Side-chain edits to a minibinder against an IrrE N-terminal-like domain

The binder covers a surface of strands and loops on the target, an IrrE N-terminal-like domain-containing protein from Actinomycetes. This surface mixes nonpolar, polar and charged side chains, and it includes a strand edge with backbone groups free for hydrogen bonding. All structures and outcomes here come from a structural model, so they are plausible predictions that no experiment has checked.

Target sequence: MPLVKDIAREAAETVLREHWDGKYPVDPVRIANSLGMKVYLANLAENESGLIVKLPGQSAEIHINRTEPDARQSFTCAHELGHWIERGQQQDNEYSFVDRRDSRAMDAHEWYAEHFAANLLMPARDFIEVYDEGYTDSTLAKYFGVSPAAARSRMRNLGLG

Starting binder sequence: MSKKKLKKLKKAYKQMKEAFEAYKKAGVSADDIEEINDEDGGKEVTLEEFKKRVDEAYEKKIKEIEEEE

In silico complex, binder last:
Amino acid sequence: MPLVKDIAREAAETVLREHWDGKYPVDPVRIANSLGMKVYLANLAENESGLIVKLPGQSAEIHINRTEPDARQSFTCAHELGHWIERGQQQDNEYSFVDRRDSRAMDAHEWYAEHFAANLLMPARDFIEVYDEGYTDSTLAKYFGVSPAAARSRMRNLGLG
Amino acid sequence: MSKKKLKKLKKAYKQMKEAFEAYKKAGVSADDIEEINDEDGGKEVTLEEFKKRVDEAYEKKIKEIEEEE
């Protein structure tokens, strides 16, 4: 059986191939717009980074907590986009839903969304190439538009450093 | 078929109403929602305007399903 992380990676690679302008840092808002989604910044609860909303007869929406730093907002956008892509792969009901990710438990859906976001923002081949050029966690973070913690996590996931 | 669709839709609507109450508690004084799509360039919408859009969308769809019977 394929691993959740591999399914998420392949989905992210497909989205990049079809919707990305080829420029770093990857802009998940532009990708979401290209997929027909709308993105909003909103005042959410302190412990809520974002959510996805699908209203009847309307485009899906991603809501991001405006109080988060820019790099965190980008990751949140990519994360919520991952949830939307996953629902499409599973052919879930699309009449409407709210997906509030307030749980701290890492379930398979969160695993998918995390790996989707990492592969969308930090594609493995290019991340390894830039790392091999001598970039540090802080300069990798700037190059890919993510937090240094996210860049360090990506290094570990890819067996670097 | 219509009954199953309507039940799922009403459940989703209830969950959306609960989300609105949580947002009101969290975002008391600054409830505005900023759309950051390329074409709209930062259009702001109040939480109340967003709620109206939500209510209208669900009420319209509920009516459409009920009229299919």

The 69-residue binder meets the target with two helices and a strand. Its first helix rests on target L44, L51, V53, Y95, S96 and V98. Its first strand runs along the target's strand edge, where the backbones of binder E34 and I36 pair with target L41 and V39. Its second helix lies across target L55, P56, Q58, E61 and H63. Each round edits the parent sequence, meaning the best design so far, and is compared with it. Edits always refer to binder positions.

Round 1 makes F50L/K61S in the second helix and ranks far worse than the parent sequence. In the parent, binder F50 lies against target H63, and binder K61 against target P56 and Y95. The variant has no reliable placement on the target. Both side chains become smaller, so lost packing is a plausible cause, but their effects cannot be separated.

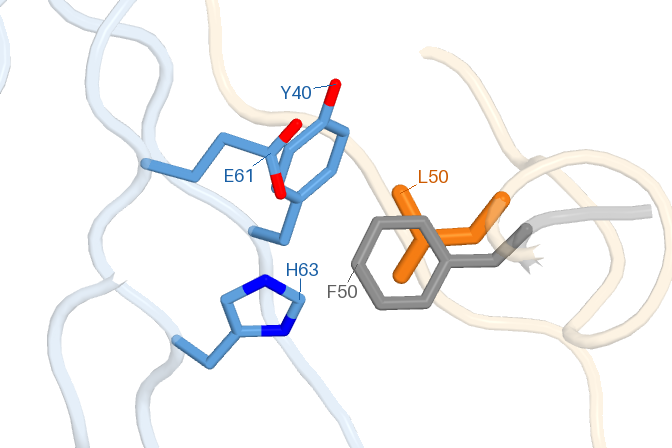
F50L is shown with target Y40, E61 and H63, with the old side chain gray, the new one orange and the target residues blue. Here and below, any dashes link polar atoms that lie close in one sampled model; the text counts only contacts that most of the models share.

Round 2, F50G/R53K, also scores far below the parent, and the model cannot settle on a bound arrangement. Glycine removes the ring that meets target H63 and tends to loosen helices. Lysine keeps the charge of binder R53 but lacks its branched guanidinium group, in a position that hydrogen-bonds to target Q58 and forms a salt bridge with target E61. Either change could contribute.

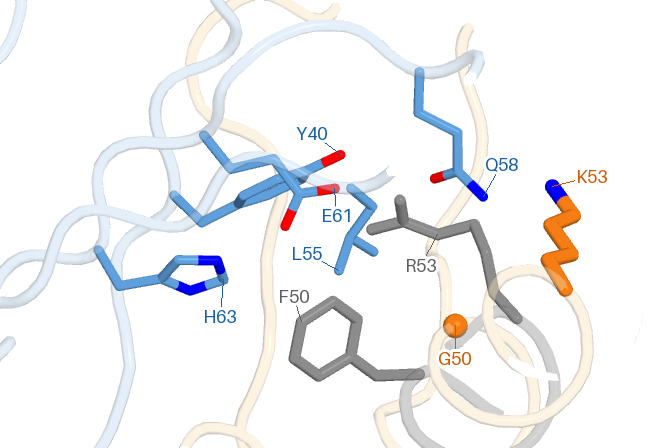
F50G and R53K are shown with target Y40, L55, Q58, E61 and H63.

Round 3 introduces A12P in the first helix, and predicted binding is weaker. Binder A12 sits against target S96, whereas the proline variant has no dependable docking. Proline lacks the amide hydrogen that a helix uses, so it probably distorts this segment.

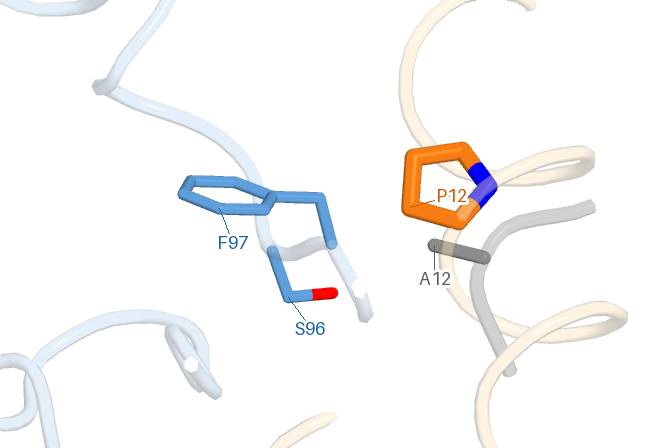
A12P appears beside target S96 and F97.

In round 4, E35I in the first strand comes out behind in the prediction. Both side chains touch target Y40, but nearby binder N37 loses its contact with target N33 and its hydrogen bond to the backbone of target V39. The cost therefore seems to arise farther along the strand.

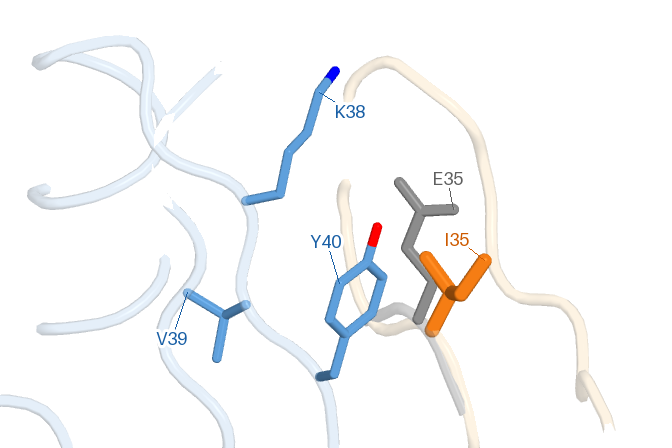
E35I is drawn with target K38, V39 and Y40.

Round 5 makes F50Y, which ranks better. Where phenylalanine touches only target H63, tyrosine lies against target Y40, E61 and H63 and hydrogen-bonds to the last two. The added hydroxyl can both donate and accept a hydrogen bond, which likely suits this partly polar site while the ring preserves the packing. The gain comes despite lost packing between binder K5 and target Y95, and between binder R53 and target Q58. F50Y enters the parent sequence.

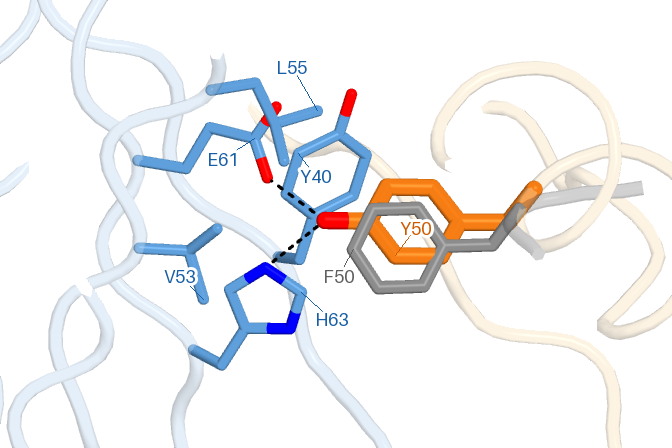
F50Y is shown among target Y40, V53, L55, E61 and H63.

Round 6 combines E34M/N37H in the first strand, and predicted binding is stronger. Binder position 34 gives up a backbone bond with target L41 and a salt bridge with target R66, and the methionine instead lies on target Y40 and A42. Binder N37 only grazes target V29 and N33 in the parent, whereas H37 makes backbone hydrogen bonds with target N33 and V39 and rests against target L41.

Nearby, binder D32 gains a hydrogen bond to target N43, and binder I33 leaves the patch that M34 now covers. These changes suggest that the strand slips by one residue along the target edge. Neither edit can be credited alone, and both are carried forward.

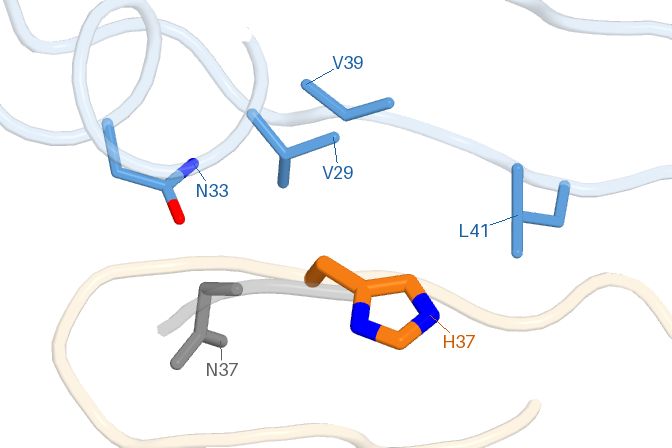
N37H appears with target V29, N33, V39 and L41.

In round 7, D32N in the loop before the first strand scores below the new parent. Aspartate touches and hydrogen-bonds to target N43, while asparagine holds no lasting contact. A carboxylate may be the better acceptor for the target's amide.

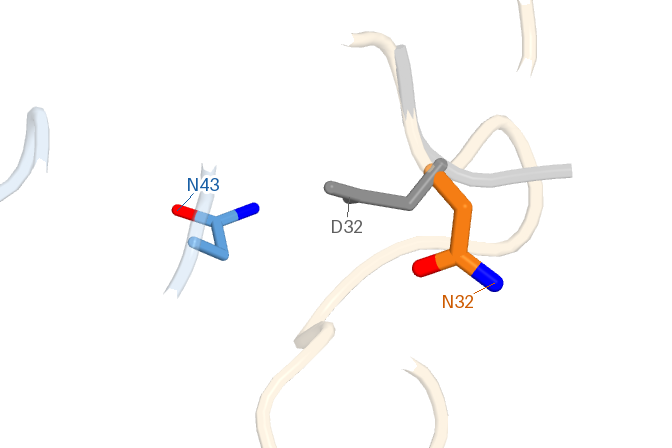
D32N is shown next to target N43.

Round 8 makes Y50T and ranks far worse. The tyrosine's packing on target Y40 and H63, and its hydrogen bonds to target E61 and H63, give way to a complex too uncertain to interpret. Threonine retains a hydroxyl but is probably too short to deliver it to the same partners.

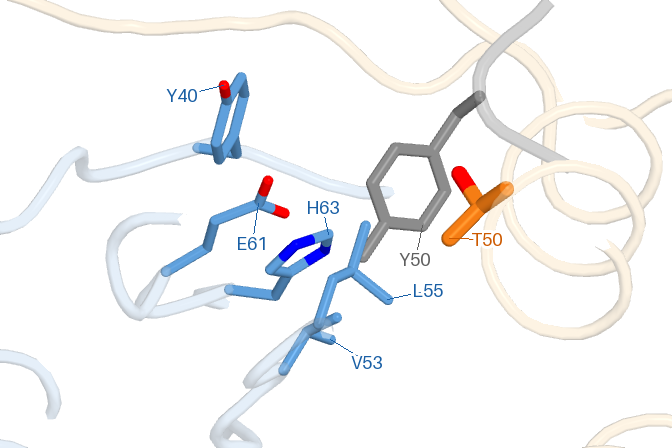
Y50T is drawn with target Y40, V53, L55, E61 and H63.

Round 9 places A57R in the second helix, and predicted binding is much weaker. Binder A57 fits against target P56, and the arginine variant cannot be positioned with confidence. A long, charged side chain likely crowds a spot where the helix passes close to the target loop.

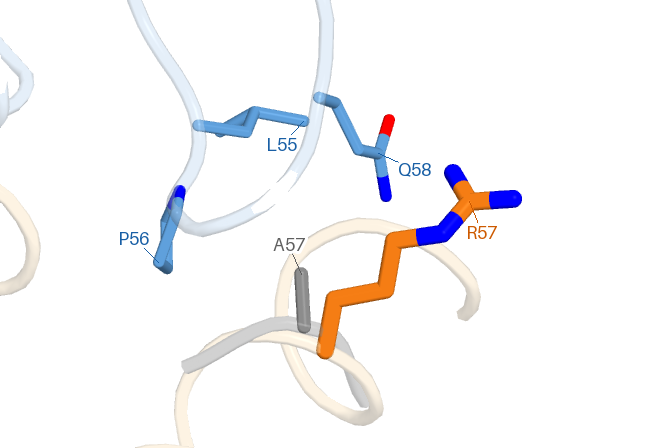
A57R, laid onto the parent's pose, is shown with target L55, P56 and Q58.

In round 10, Y50V comes out far behind in the prediction, again without a trustworthy bound structure. Valine has neither the ring that meets target Y40 and H63 nor the hydroxyl that reaches target E61. A small nonpolar group appears insufficient here, and its branching near the backbone is also less suited to a helix.

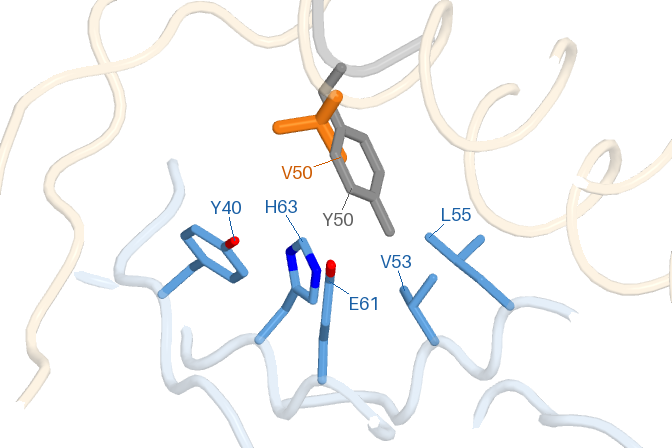
Y50V appears among target Y40, V53, L55, E61 and H63.

Round 11, D32G/V54F, scores far below the parent. Glycine loses the aspartate's hold on target N43, while phenylalanine still touches target L55, as valine does. The binder shifts on the target, and binder Y23 leaves target A45. A looser loop, added bulk under the second helix or both could be responsible.

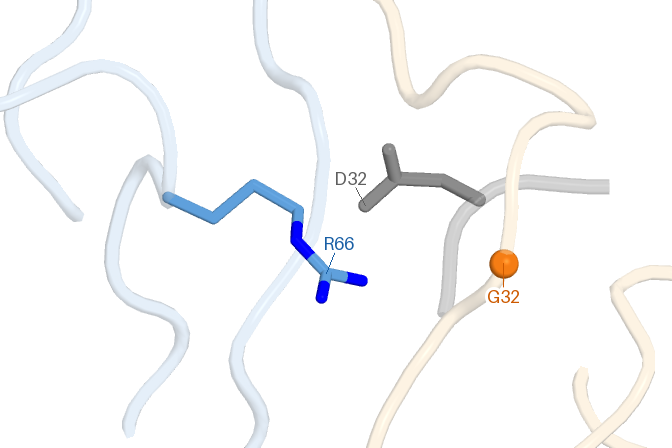
D32G is shown with target R66, with the parent binder laid onto the variant's pose.

Round 12 makes V28A/E35I and ranks worse. Binder V28, in a loop, brushes target N43, and alanine has no stable contact. Binder position 35 now pairs with the backbone of target L41 and keeps that bond as isoleucine. Binder Y23 trades contact with target A45 for a hydrogen bond to target H63. These small changes do not clearly explain the result, although E35I also ranks worse alone in round 4.

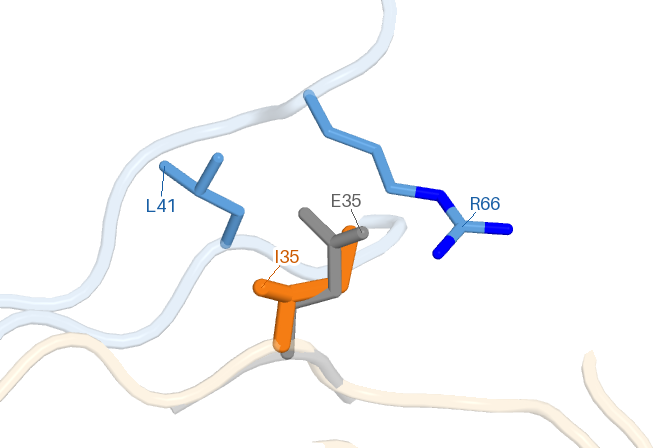
E35I is drawn beside target L41 and R66.

With M34D in round 13, predicted binding is much weaker. The methionine's contact with target Y40 and A42 is replaced by a backbone bond to target L41 and a salt bridge to target R66, as seen for the starting glutamate. The binder moves, and its D32 loses target N43. An acidic residue seems to draw the strand back toward its earlier alignment, and the salt bridge apparently does not repay the lost contacts.

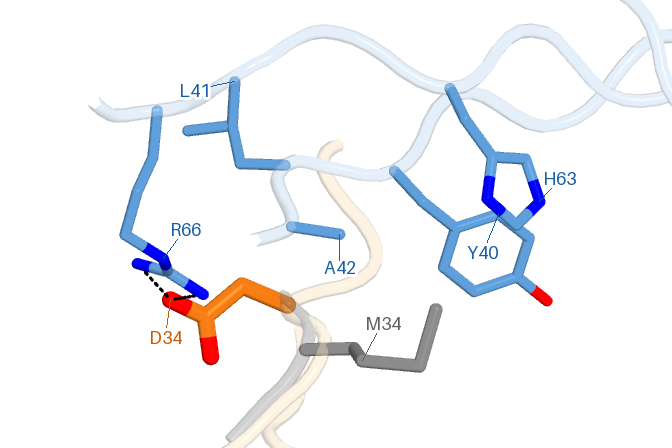
M34D is shown with target Y40, L41, A42, H63 and R66.

Round 14, M34L/Y50F, ranks far worse. Leucine keeps the methionine's contacts with target Y40 and A42. Phenylalanine still touches target H63 but loses target Y40 and the hydrogen bonds to target E61 and H63. Together with round 5, this points toward the missing hydroxyl. However, binder D32 also loses its bond to target N43, and a cost from leucine cannot be excluded.

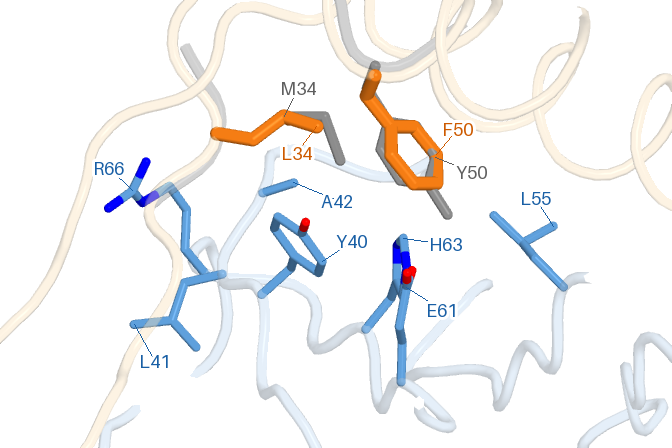
M34L and Y50F appear with target Y40, A42, E61, H63 and neighboring residues.

Round 15 makes V45M in the second strand and comes out ahead in the prediction. Neither side chain is in steady contact with the target. Elsewhere, binder Q15 and M16 gain contact with target V98, and binder V28 settles against target N43. The benefit is presumably indirect, perhaps through the binder's own packing. V45M joins the parent sequence.

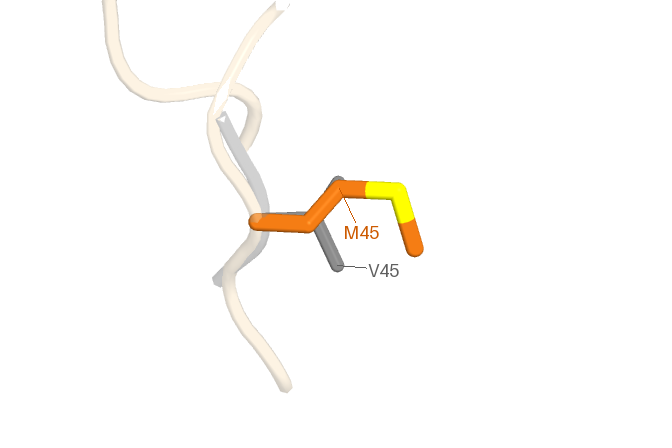
V45M is shown alone, with no target residue near enough to draw.

In round 16, Y23F in the first helix scores below the parent. Tyrosine covers target L44 and A45, while phenylalanine keeps only L44. Packing is also lost between binder Q15 and target V98, and between binder E35 and target L41. The hydroxyl may help seat the ring, even without a steady hydrogen bond to the target in this parent.

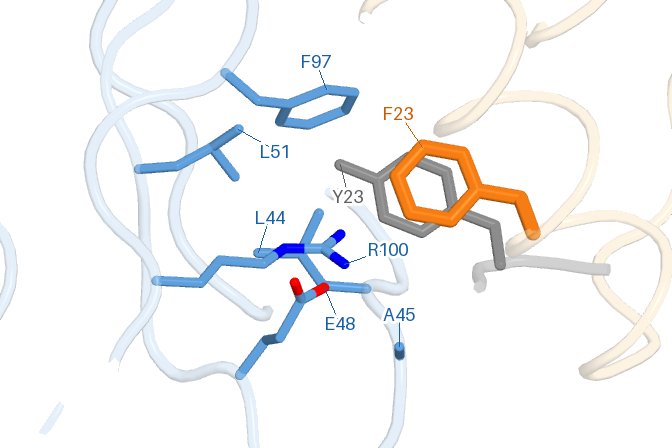
Y23F is drawn with target L44, A45, E48, L51, F97 and R100.

Round 17 introduces H37L, and predicted binding is much weaker. Histidine lies against target V29 and L41 and makes backbone hydrogen bonds with target N33 and V39, whereas the leucine variant has no well-defined binding position. Leucine could in principle form the same backbone bonds, so the flat shape or polarity of the histidine ring probably matters.

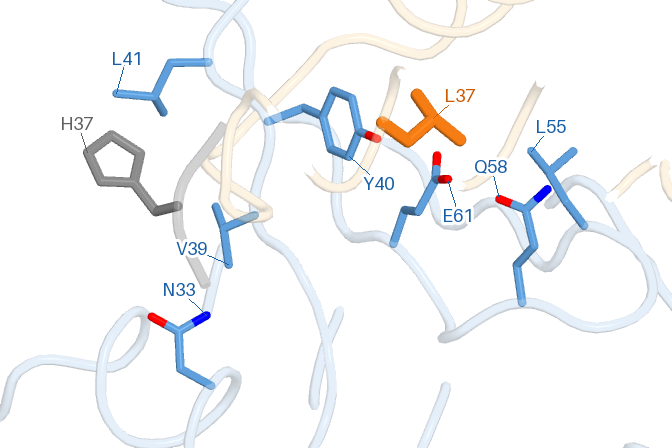
H37L, laid onto the parent's pose, appears with target residues including N33, V39, Y40 and L41.

Round 18 makes I36V in the first strand and ranks worse. Both residues touch target K38 and Y40. Binder M45 gains contact with target Y40, while binder V28 loses target N43. Valine is one carbon smaller and may cover the patch less fully, although the contacts leave the cause open.

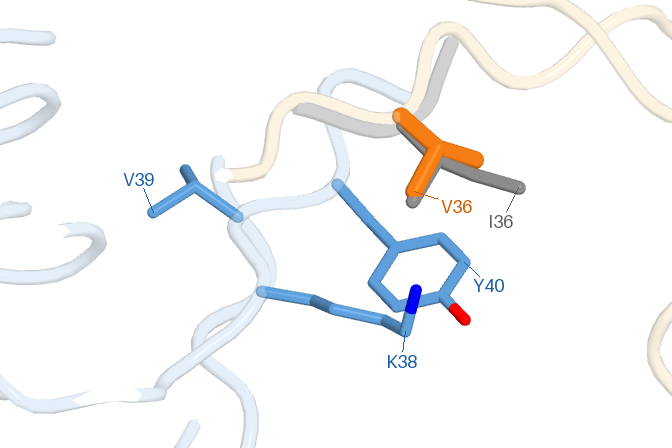
I36V is shown beside target K38, V39 and Y40.

The best design overall is the one from round 15, carrying E34M/N37H/V45M/F50Y. It ranks far better than the starting binder, and its interface is predicted with confidence.

Final binder sequence: MSKKKLKKLKKAYKQMKEAFEAYKKAGVSADDIMEIHDEDGGKEMTLEEYKKRVDEAYEKKIKEIEEEE

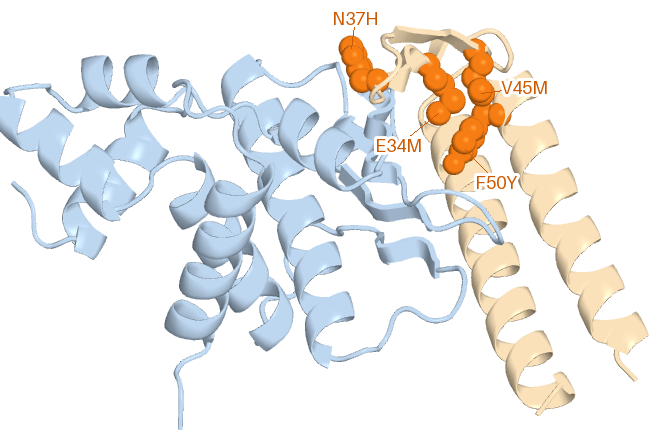
The whole final complex is shown with the target pale blue, the binder pale orange and the side chains that differ from the start as orange spheres.

Against this target, the predictions favor a binder strand paired with the backbones of target V39 and L41, supported by two helices. Along that strand they favor a nonpolar methionine at binder position 34 over target Y40 and A42, isoleucine at 36 and histidine at 37, with glutamate preferred to isoleucine at 35. In the preceding loop, binder D32 supplies a hydrogen bond to target N43.

On the helices, the clearest preference is for tyrosine at binder position 50, whose ring and hydroxyl together engage target Y40, E61 and H63. Tyrosine is also favored at binder position 23, and a small residue at 57 beside target P56. Binder R53, V54, Y58 and K61 extend the interface, though none is edited alone, and methionine at 45 appears to help indirectly. The predictions argue against smaller side chains at binder position 50, an acid at 34, leucine at 37, arginine at 57 and proline at 12.